Designing a minibinder for a Caenispirillum response regulator

A phenylalanine on one of the target's helices is the landmark of this site, touched by both helices of the starting 68-residue minibinder. The target is a two-component system response regulator from Caenispirillum.

Target sequence: MNAQPLFLLVEDNRDDAELTREALKEADPRVTLEWARDGEECLEYLRGDKPEPDLILLDLNMPRMDGREALREIKGNEAWRHIPVVILTTSEAEADVMESYRHFANAYMVKPITIDDLIDIMTQLSTFWLNSFLRRPAAI

Starting binder: GLSKREIKRYIKTWGMLFDLLYSHFLDLVEEYIDRGASAEAIRELERQYERTKRELEEEFERFLRENL

Folding the sequences together gives this model.
Amino acid sequence: MNAQPLFLLVEDNRDDAELTREALKEADPRVTLEWARDGEECLEYLRGDKPEPDLILLDLNMPRMDGREALREIKGNEAWRHIPVVILTTSEAEADVMESYRHFANAYMVKPITIDDLIDIMTQLSTFWLNSFLRRPAAI
Amino acid sequence: GLSKREIKRYIKTWGMLFDLLYSHFLDLVEEYIDRGASAEAIRELERQYERTKRELEEEFERFLRENL
Repeated sequence: MNAQPLFLLVEDNRDDAELTREALKEADPRVTLEWARDGEECLEYLRGDKPEPDLILLDLNMPRMDGREALREIKGNEAWRHIPVVILTTSEAEADVMESYRHFANAYMVKPITIDDLIDIMTQLSTFWLNSFLRRPAAI
Repeated sequence: GLSKREIKRYIKTWGMLFDLLYSHFLDLVEEYIDRGASAEAIRELERQYERTKRELEEEFERFLRENL
């Protein structure tokens, strides 16, 4: 069922998660945002019976479980490796250190400071990605 | 008018979208191969990627013209 687009946010900070939810609601209210508090909850979501995300937003800077571990599990799993993953980072310096991990993720972005910037980014992301002509494999 | 800061942020977001598109395309090619897709199916996927990339390039070029 592809009736409702879905993003999965992996973010341990509740305030950041709520800000992202608010920004996405403003940008495209038809998109459902599911929230996993860490990499283990993300993997539990993917193992479960819930709808597969169209996109995973993964914060690498989590104190309990390294987002790098979750990323490796997702991209190493035949059932999940096709799911696009965008890394959220706090700074350009962190992004540079993470460059060796870019080959596992699909893209990265620096989290913006203001809600208006976040709304703009979510608008670009949802508009482009959800209207992309590039299709996932259905059944072959 | 957008400020210089806003223009730079939009440009970075465009860069992220190009990265996302290309990397996702490569993931899909690998998935198609793993599922035994024909060469014709993979070529059609490639054509879809090229069309989508061109549309994104046109939008980015329009953004540059309107804001620079």

All structures here are computed, and every verdict on binding comes from those models, with nothing measured.

The binder's first helix makes most of the contacts. Its early turns face target D117 and D120, its middle crosses a nonpolar surface around that phenylalanine, F128, and its far end reaches target R81 and I140. Each mutant carries one or more swaps and is compared with the parent sequence, meaning the best design so far.

1. Does R9Y+H24F make this a weaker binder? Prediction: Yes, weaker. In the first helix, binder R9 forms salt bridges with target D117 and D120. Tyrosine gives these up to touch target P112 and hydrogen-bond to the V110 backbone, and binder R5 also loses its bridge to D117. F24 keeps the histidine's packing against target P84, W129 and L134. Lost charge pairing is a plausible cause, though either swap could contribute.

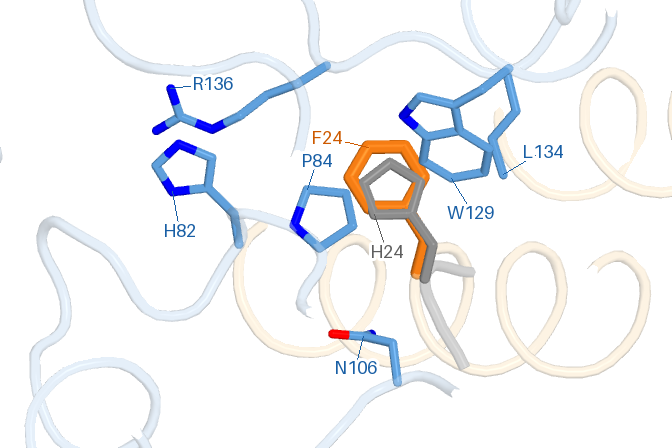
H24F, with the old side chain in gray, the new one in orange, and target residues including P84, W129 and L134 in blue. Here and below, any dashes link polar atoms that lie close in one sampled model; some don't hold up in repeat predictions, and the text doesn't count them.

2. If the binder carries L17V, does it bind more strongly? Prediction: No, binding weakens instead. Binder L17, midway along the first helix, lies against target L125 and F128, whereas valine reaches only F128. The salt bridge from binder R5 to target D117 also disappears. Valine is still nonpolar but probably too short to fill this spot.

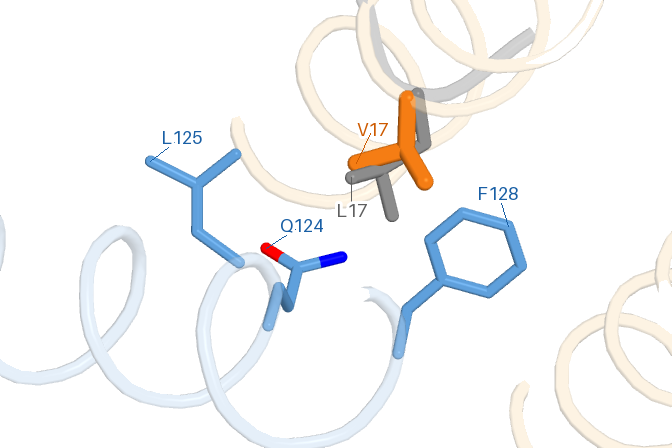
L17V beside target Q124, L125 and F128.

3. What is the effect of Y10N+Y32F on binding? Prediction: Neutral. Binder Y10 hydrogen-bonds to target D120 and rests against D120 and Q124, while asparagine only grazes Q124. At the other end of the helix, F32 keeps target P137 and adds I140. A loss and a gain may cancel, or neither may matter much. The parent sequence stays.

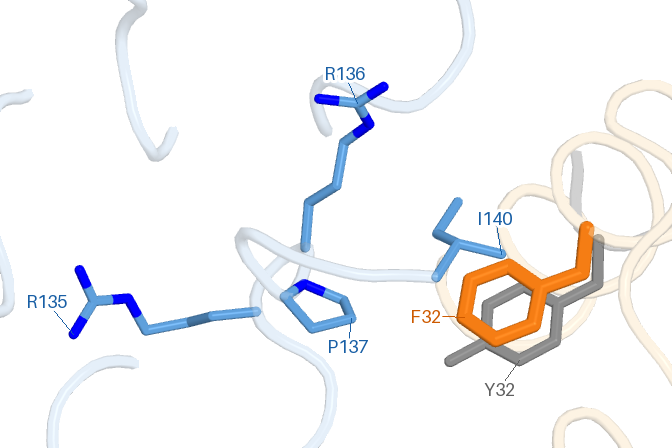
Y32F near target R136, P137 and I140.

4. Is the binder weaker with L17E+E55V? Prediction: Yes, it is weaker. Glutamate at binder position 17 still meets target F128 but trades L125 for Q124, bringing a charge to a nonpolar patch where shedding water is probably costly. On the second helix, binder E55 lies against target F133, which valine hardly reaches. The mutant does not separate these effects.

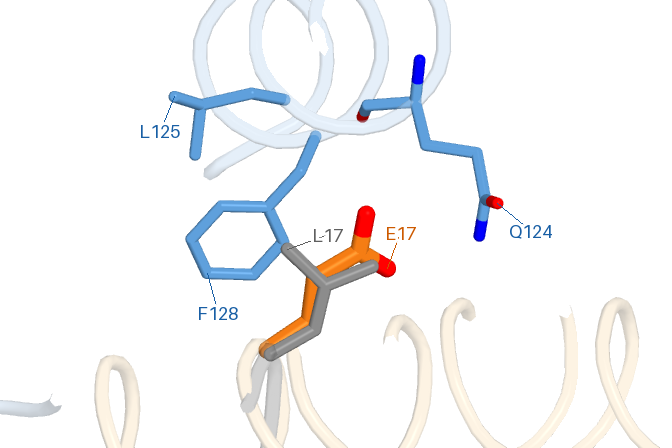
L17E with target Q124, L125 and F128.

5. Would L20I+H24F strengthen binding? Prediction: No, it would weaken greatly. In the parent sequence, binder L20 nestles against target L55, V86 and W129, and H24, a turn away, meets target P84, W129 and L134. The mutant cannot be placed reliably on the target, so its contacts are unknown. Branching near the backbone and a larger ring next door may together fit poorly.

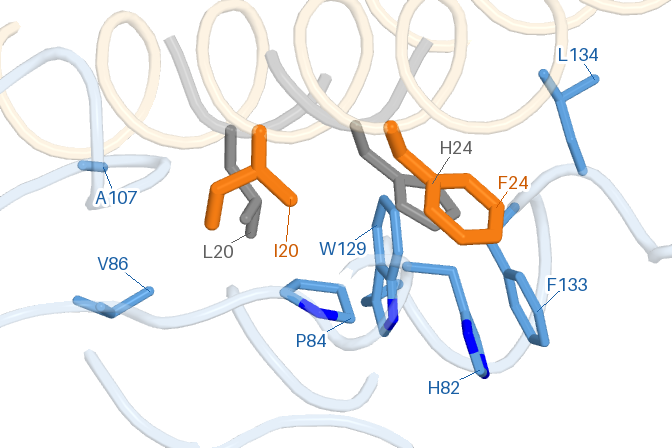
L20I+H24F among target P84, V86, W129 and L134.

6. How does L21K affect binding? Prediction: Negatively. Binder L21 touches target F128, and lysine extends further, to W129, S132 and L134. Meanwhile binder Y10 lets go of target D120, and binder L20 of target L55. The wider contact may not repay the cost of putting a charge among mostly nonpolar groups.

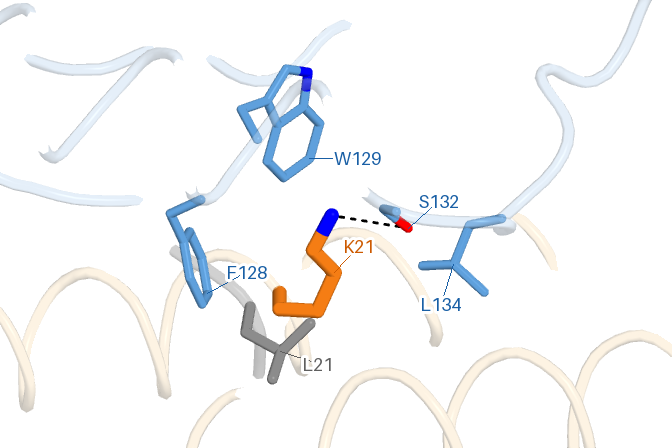
L21K alongside target F128, W129, S132 and L134.

7. Does H24D+L56A weaken the binder's hold? Prediction: Yes, by a wide margin. Binder H24 normally sits against target P84, W129 and L134, while L56 on the second helix covers target F128. No dependable bound arrangement emerges for this mutant. Aspartate would bring charge to a nonpolar recess and alanine would leave F128 less covered, so either could be responsible.

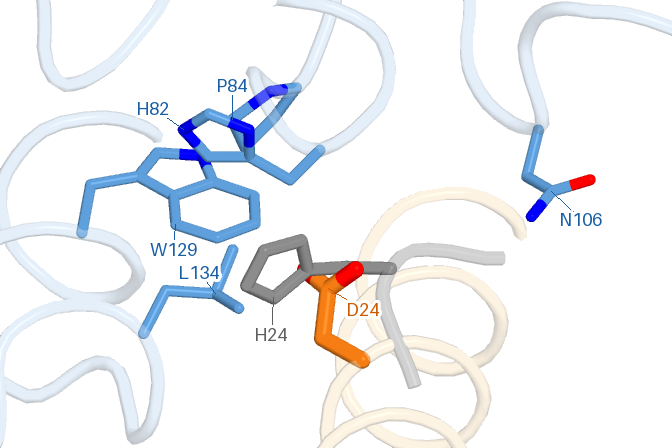
H24D near target H82, P84, W129 and L134.

8. With L28E, does binding get stronger? Prediction: No, it gets weaker. Binder L28, late in the first helix, rests on target L134 and P137, but glutamate finds no lasting partner. Binder Y32 and R35 also lose their packing against target P137 and I140, respectively. The leucine seems to help hold the target's terminal loop against the helix.

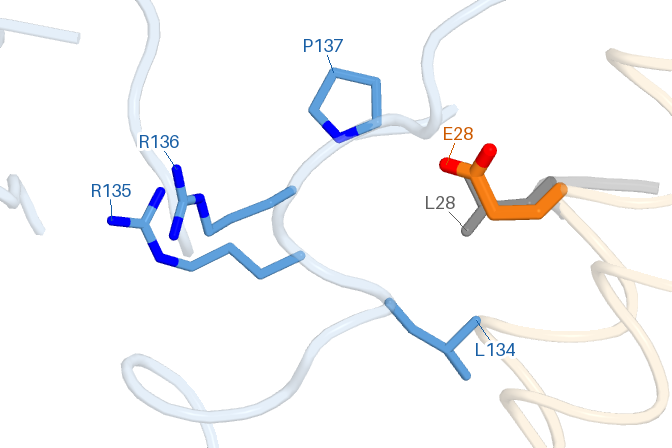
L28E beside target L134, R135, R136 and P137.

9. What is the effect of Y10R+S23T? Prediction: Positive. Arginine at binder position 10 replaces tyrosine's hydrogen bond to target D120 with a salt bridge and still touches Q124. Threonine at 23 keeps serine's contacts with target N106 and adds a hydrogen bond to its backbone, although binder Y32 slips off target P137. Both swaps look suited to their polar partners, and neither can be credited alone. Both enter the parent sequence.

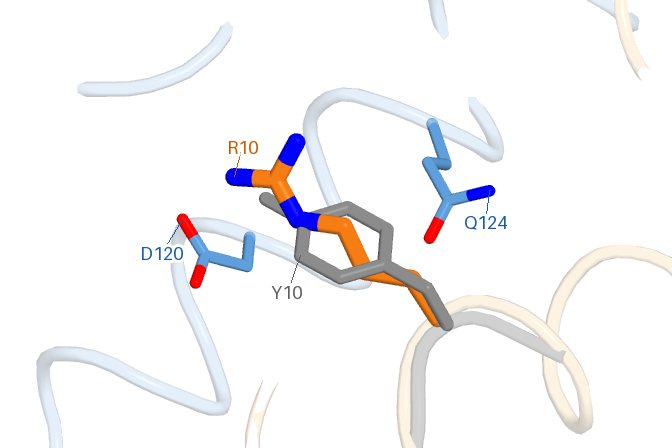
Y10R with target D120 and Q124.

10. Does H24M make the binder weaker? Prediction: Yes, much weaker. In the new parent sequence, binder H24 hydrogen-bonds to the target backbone at H82 and L134. Methionine preserves the packing against target P84, W129 and L134 but makes none of those bonds. Binder M16 and L20 also lose target V86 and L55, respectively. Nonpolar bulk apparently cannot replace histidine's polar ring.

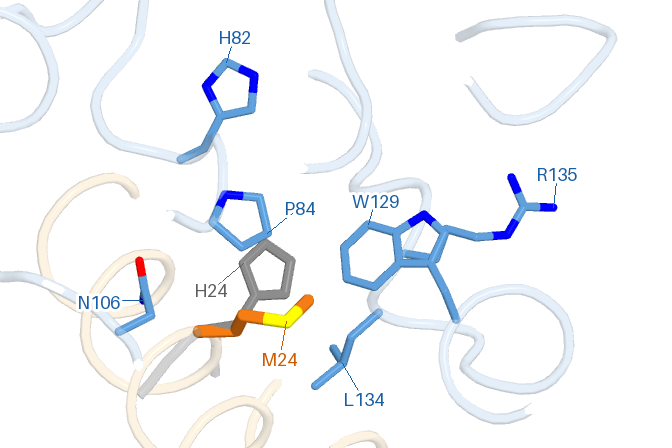
H24M among target H82, P84, W129 and L134.

11. If the binder carries R9E+L28M, is binding stronger? Prediction: No, it weakens. Binder R9's salt bridges to target D117 and D120 vanish, and the glutamate, probably repelled by those acids, makes no stable contact. Methionine at 28 keeps target P137 but loses L134. Each swap removes something, so their shares are unclear.

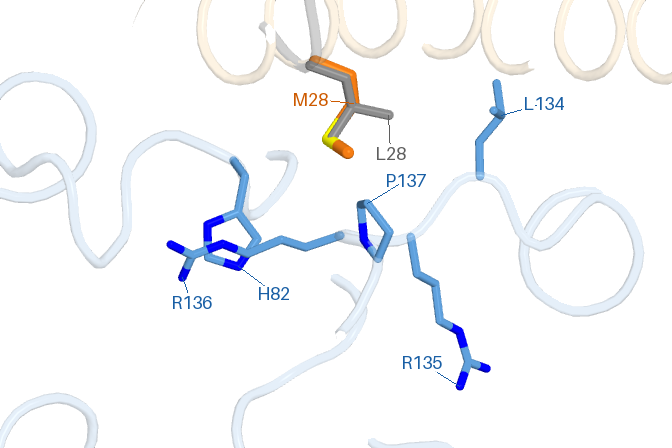
L28M near target L134, R136 and P137.

12. In brief, what is the effect of L20R on binding? Prediction: Strongly negative. Binder L20 fits against target L55, V86 and W129, at the nonpolar center of the site. With arginine there, the model offers no trustworthy placement of the binder. A long, charged side chain probably cannot be accommodated in this space.

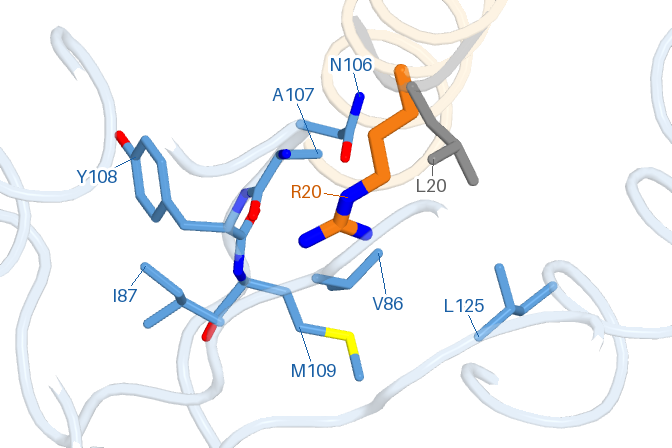
L20R laid onto the parent sequence's pose, near target V86, N106, A107 and L125.

13. Does L56I leave the binder weaker? Prediction: Yes, weaker. Leucine and isoleucine each touch target F128 from the binder's second helix, and the mutant even gains contacts, from binder M16 to target L125 and from binder Y32 to target P137. The contacts do not explain this result.

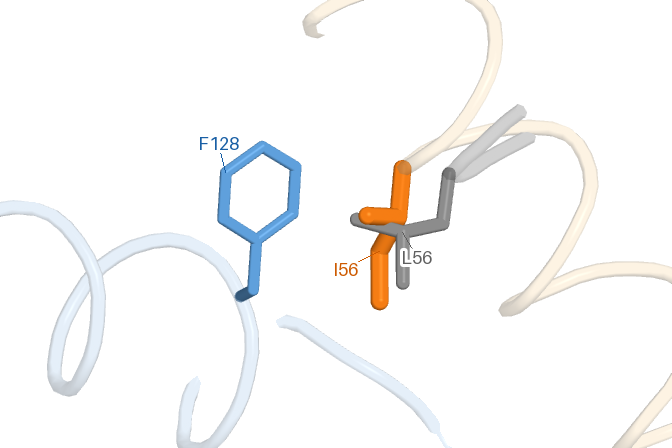
L56I next to target F128.

14. Would binding be stronger with L17F+L45A? Prediction: No, it would be far weaker. Phenylalanine at binder position 17 touches target Q124 and L125 but loses F128. Binder L45, on the second helix, only brushes target L134 and P137, and alanine just brushes L134. The ring may fit poorly where leucine does well, and alanine may loosen the binder's own core, but neither idea is tested alone.

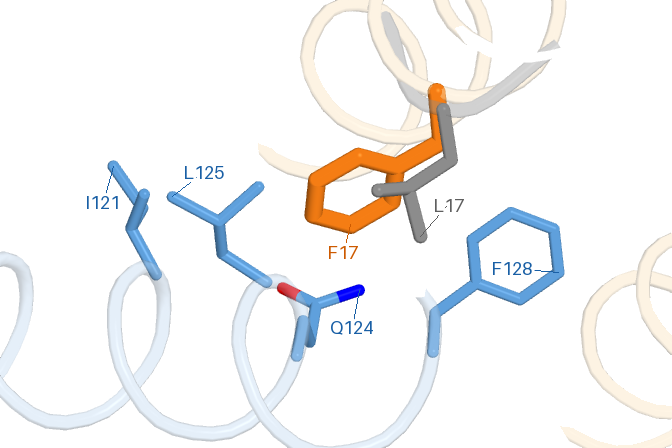
L17F with target I121, Q124, L125 and F128.

15. What is the effect of E31D on binding? Prediction: Positive. Binder E31, near the end of the first helix, leans on target H82. Aspartate keeps that contact and adds a salt bridge to target R136. Binder L28 also gains target R136, and binder Y32 regains target P137. The shorter side chain seems to position the same charge better, enough to outweigh binder R35 now lying near the similarly positive R136. E31D joins Y10R+S23T in the parent sequence.

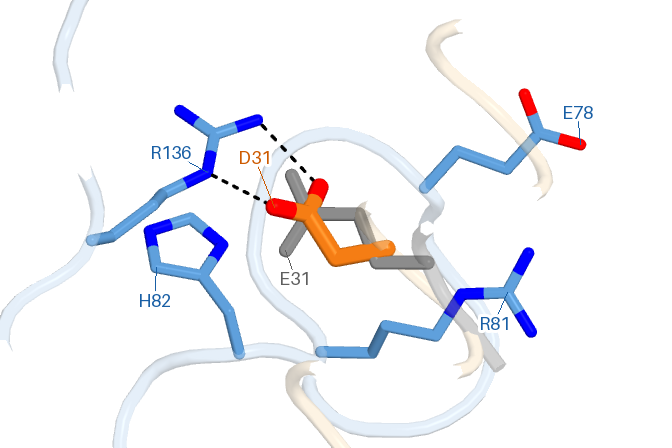
E31D among target E78, R81, H82 and R136.

16. Is the binder weaker with F25H? Prediction: Yes, it is. Binder F25 touches target L134, whereas the smaller, more polar histidine has no consistent contact. Further along the helix, binder D31 loses target H82 and its bridge to R136, and binder L28 loses R136 too. The phenylalanine may steady the target loop on which these neighbors depend.

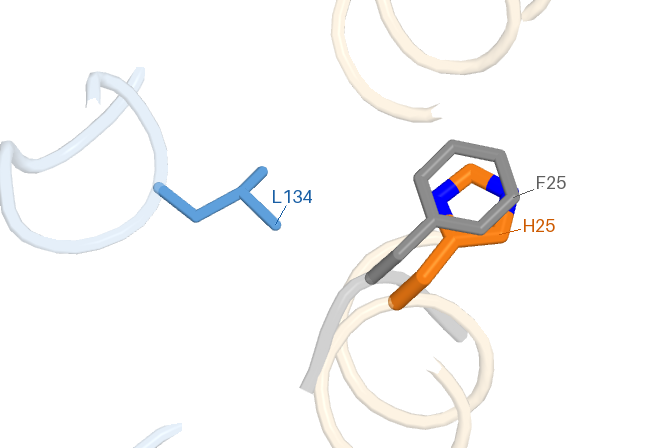
F25H beside target L134.

17. If the binder carries H24T, does its grip tighten? Prediction: No, it loosens. Threonine touches target W129 but gives up histidine's packing against P84 and L134 and its backbone hydrogen bonds to H82 and L134. Although polar, it is probably too short to span the same gap. The contacts do not show why methionine, in an earlier parent sequence, suffers the larger setback.

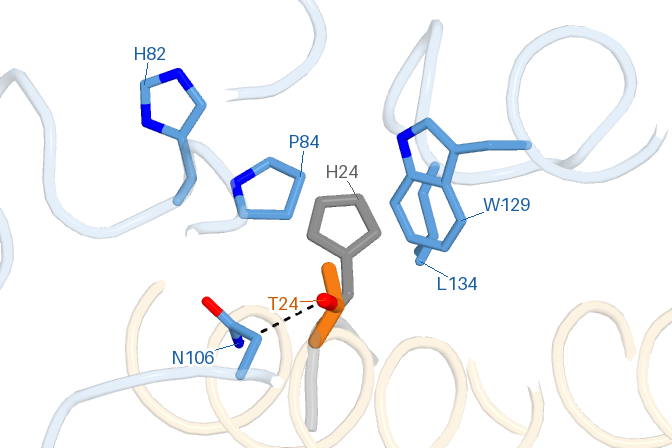
H24T near target H82, P84, W129 and L134.

18. In brief, how does L20F+D34E affect binding? Prediction: Very negatively. Phenylalanine keeps binder L20's contacts and adds target P84 and A107, but binder H24 loses its hydrogen bond to the target's H82 backbone. Glutamate at 34 retains the salt bridge to target R81 and now presses against E78, a nearby like charge. Crowding by the ring or repulsion between the acids could each contribute.

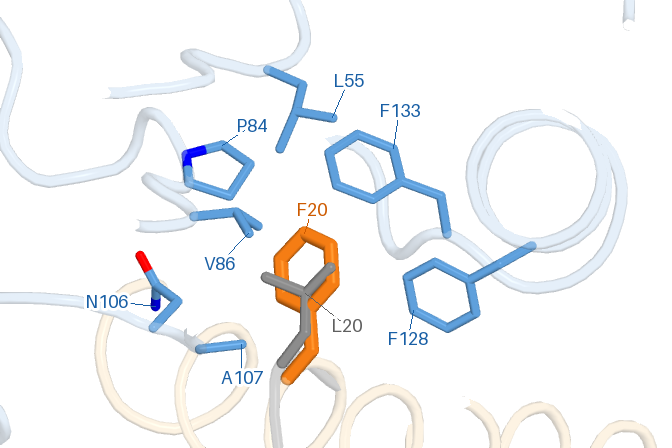
L20F among target L55, P84, V86, A107 and F128.

19. Does G1S make this a weaker binder? Prediction: Not weaker, just about equivalent. Position 1 lies in a loop at the binder's very start, where neither glycine nor serine keeps contact with the target. The swap is not carried forward.

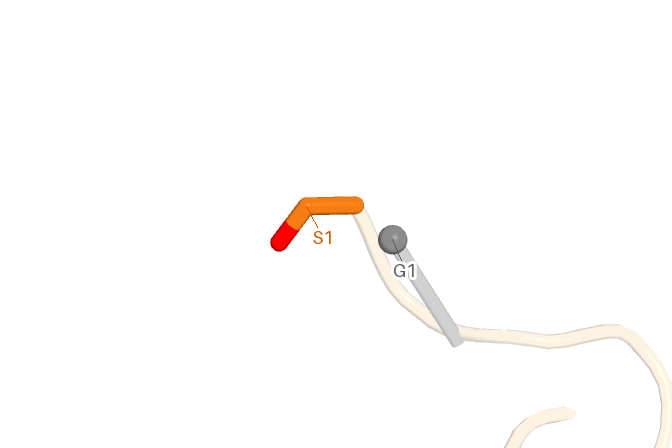
G1S, with no target residue close enough to be drawn.

The best design overall carries Y10R+S23T+E31D. It is predicted to bind far better than the starting binder, and its interface is modelled with confidence.

Final binder: GLSKREIKRRIKTWGMLFDLLYTHFLDLVEDYIDRGASAEAIRELERQYERTKRELEEEFERFLRENL

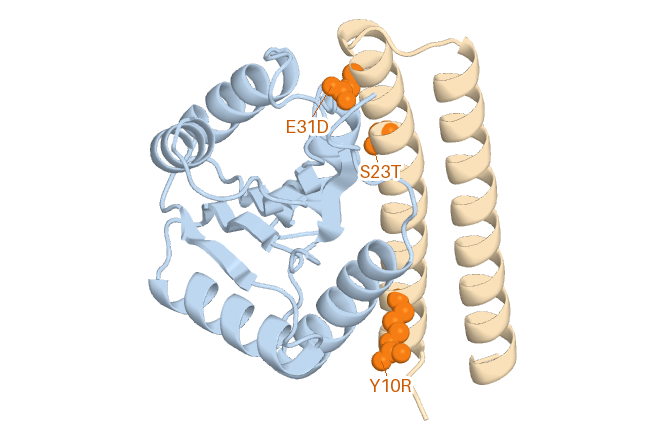
The final complex, with the target in pale blue, the binder in pale orange, and the side chains changed by Y10R+S23T+E31D as orange spheres.

What does this target want from a binder? The predictions favor a helix with a closely fitted nonpolar middle. Binder L17 and L21 lie on target F128, L20 meets target L55 and V86, and F25 and L28 cover target L134, while L56 reaches F128 from the second helix. Within this stretch, binder position 24 favors histidine, which both packs and hydrogen-bonds to the target backbone.

Around that middle, the predictions favor matched polar partners: arginines at binder positions 5, 9 and 10 facing target D117 and D120, and acids at binder positions 27, 30, 31 and 34 facing target K75, R81 and R136. Aspartate is preferred to glutamate at 31. Threonine at 23 hydrogen-bonds to target N106, though its benefit is seen only together with binder R10.

The predictions disfavor charges at binder positions 17, 20, 21 and 28, and every mutant that replaces binder R9 or H24 fares worse. Even mild changes of shape, such as L17V and L56I, lower predicted binding, and a side chain that touches more of the target does not necessarily fit it better.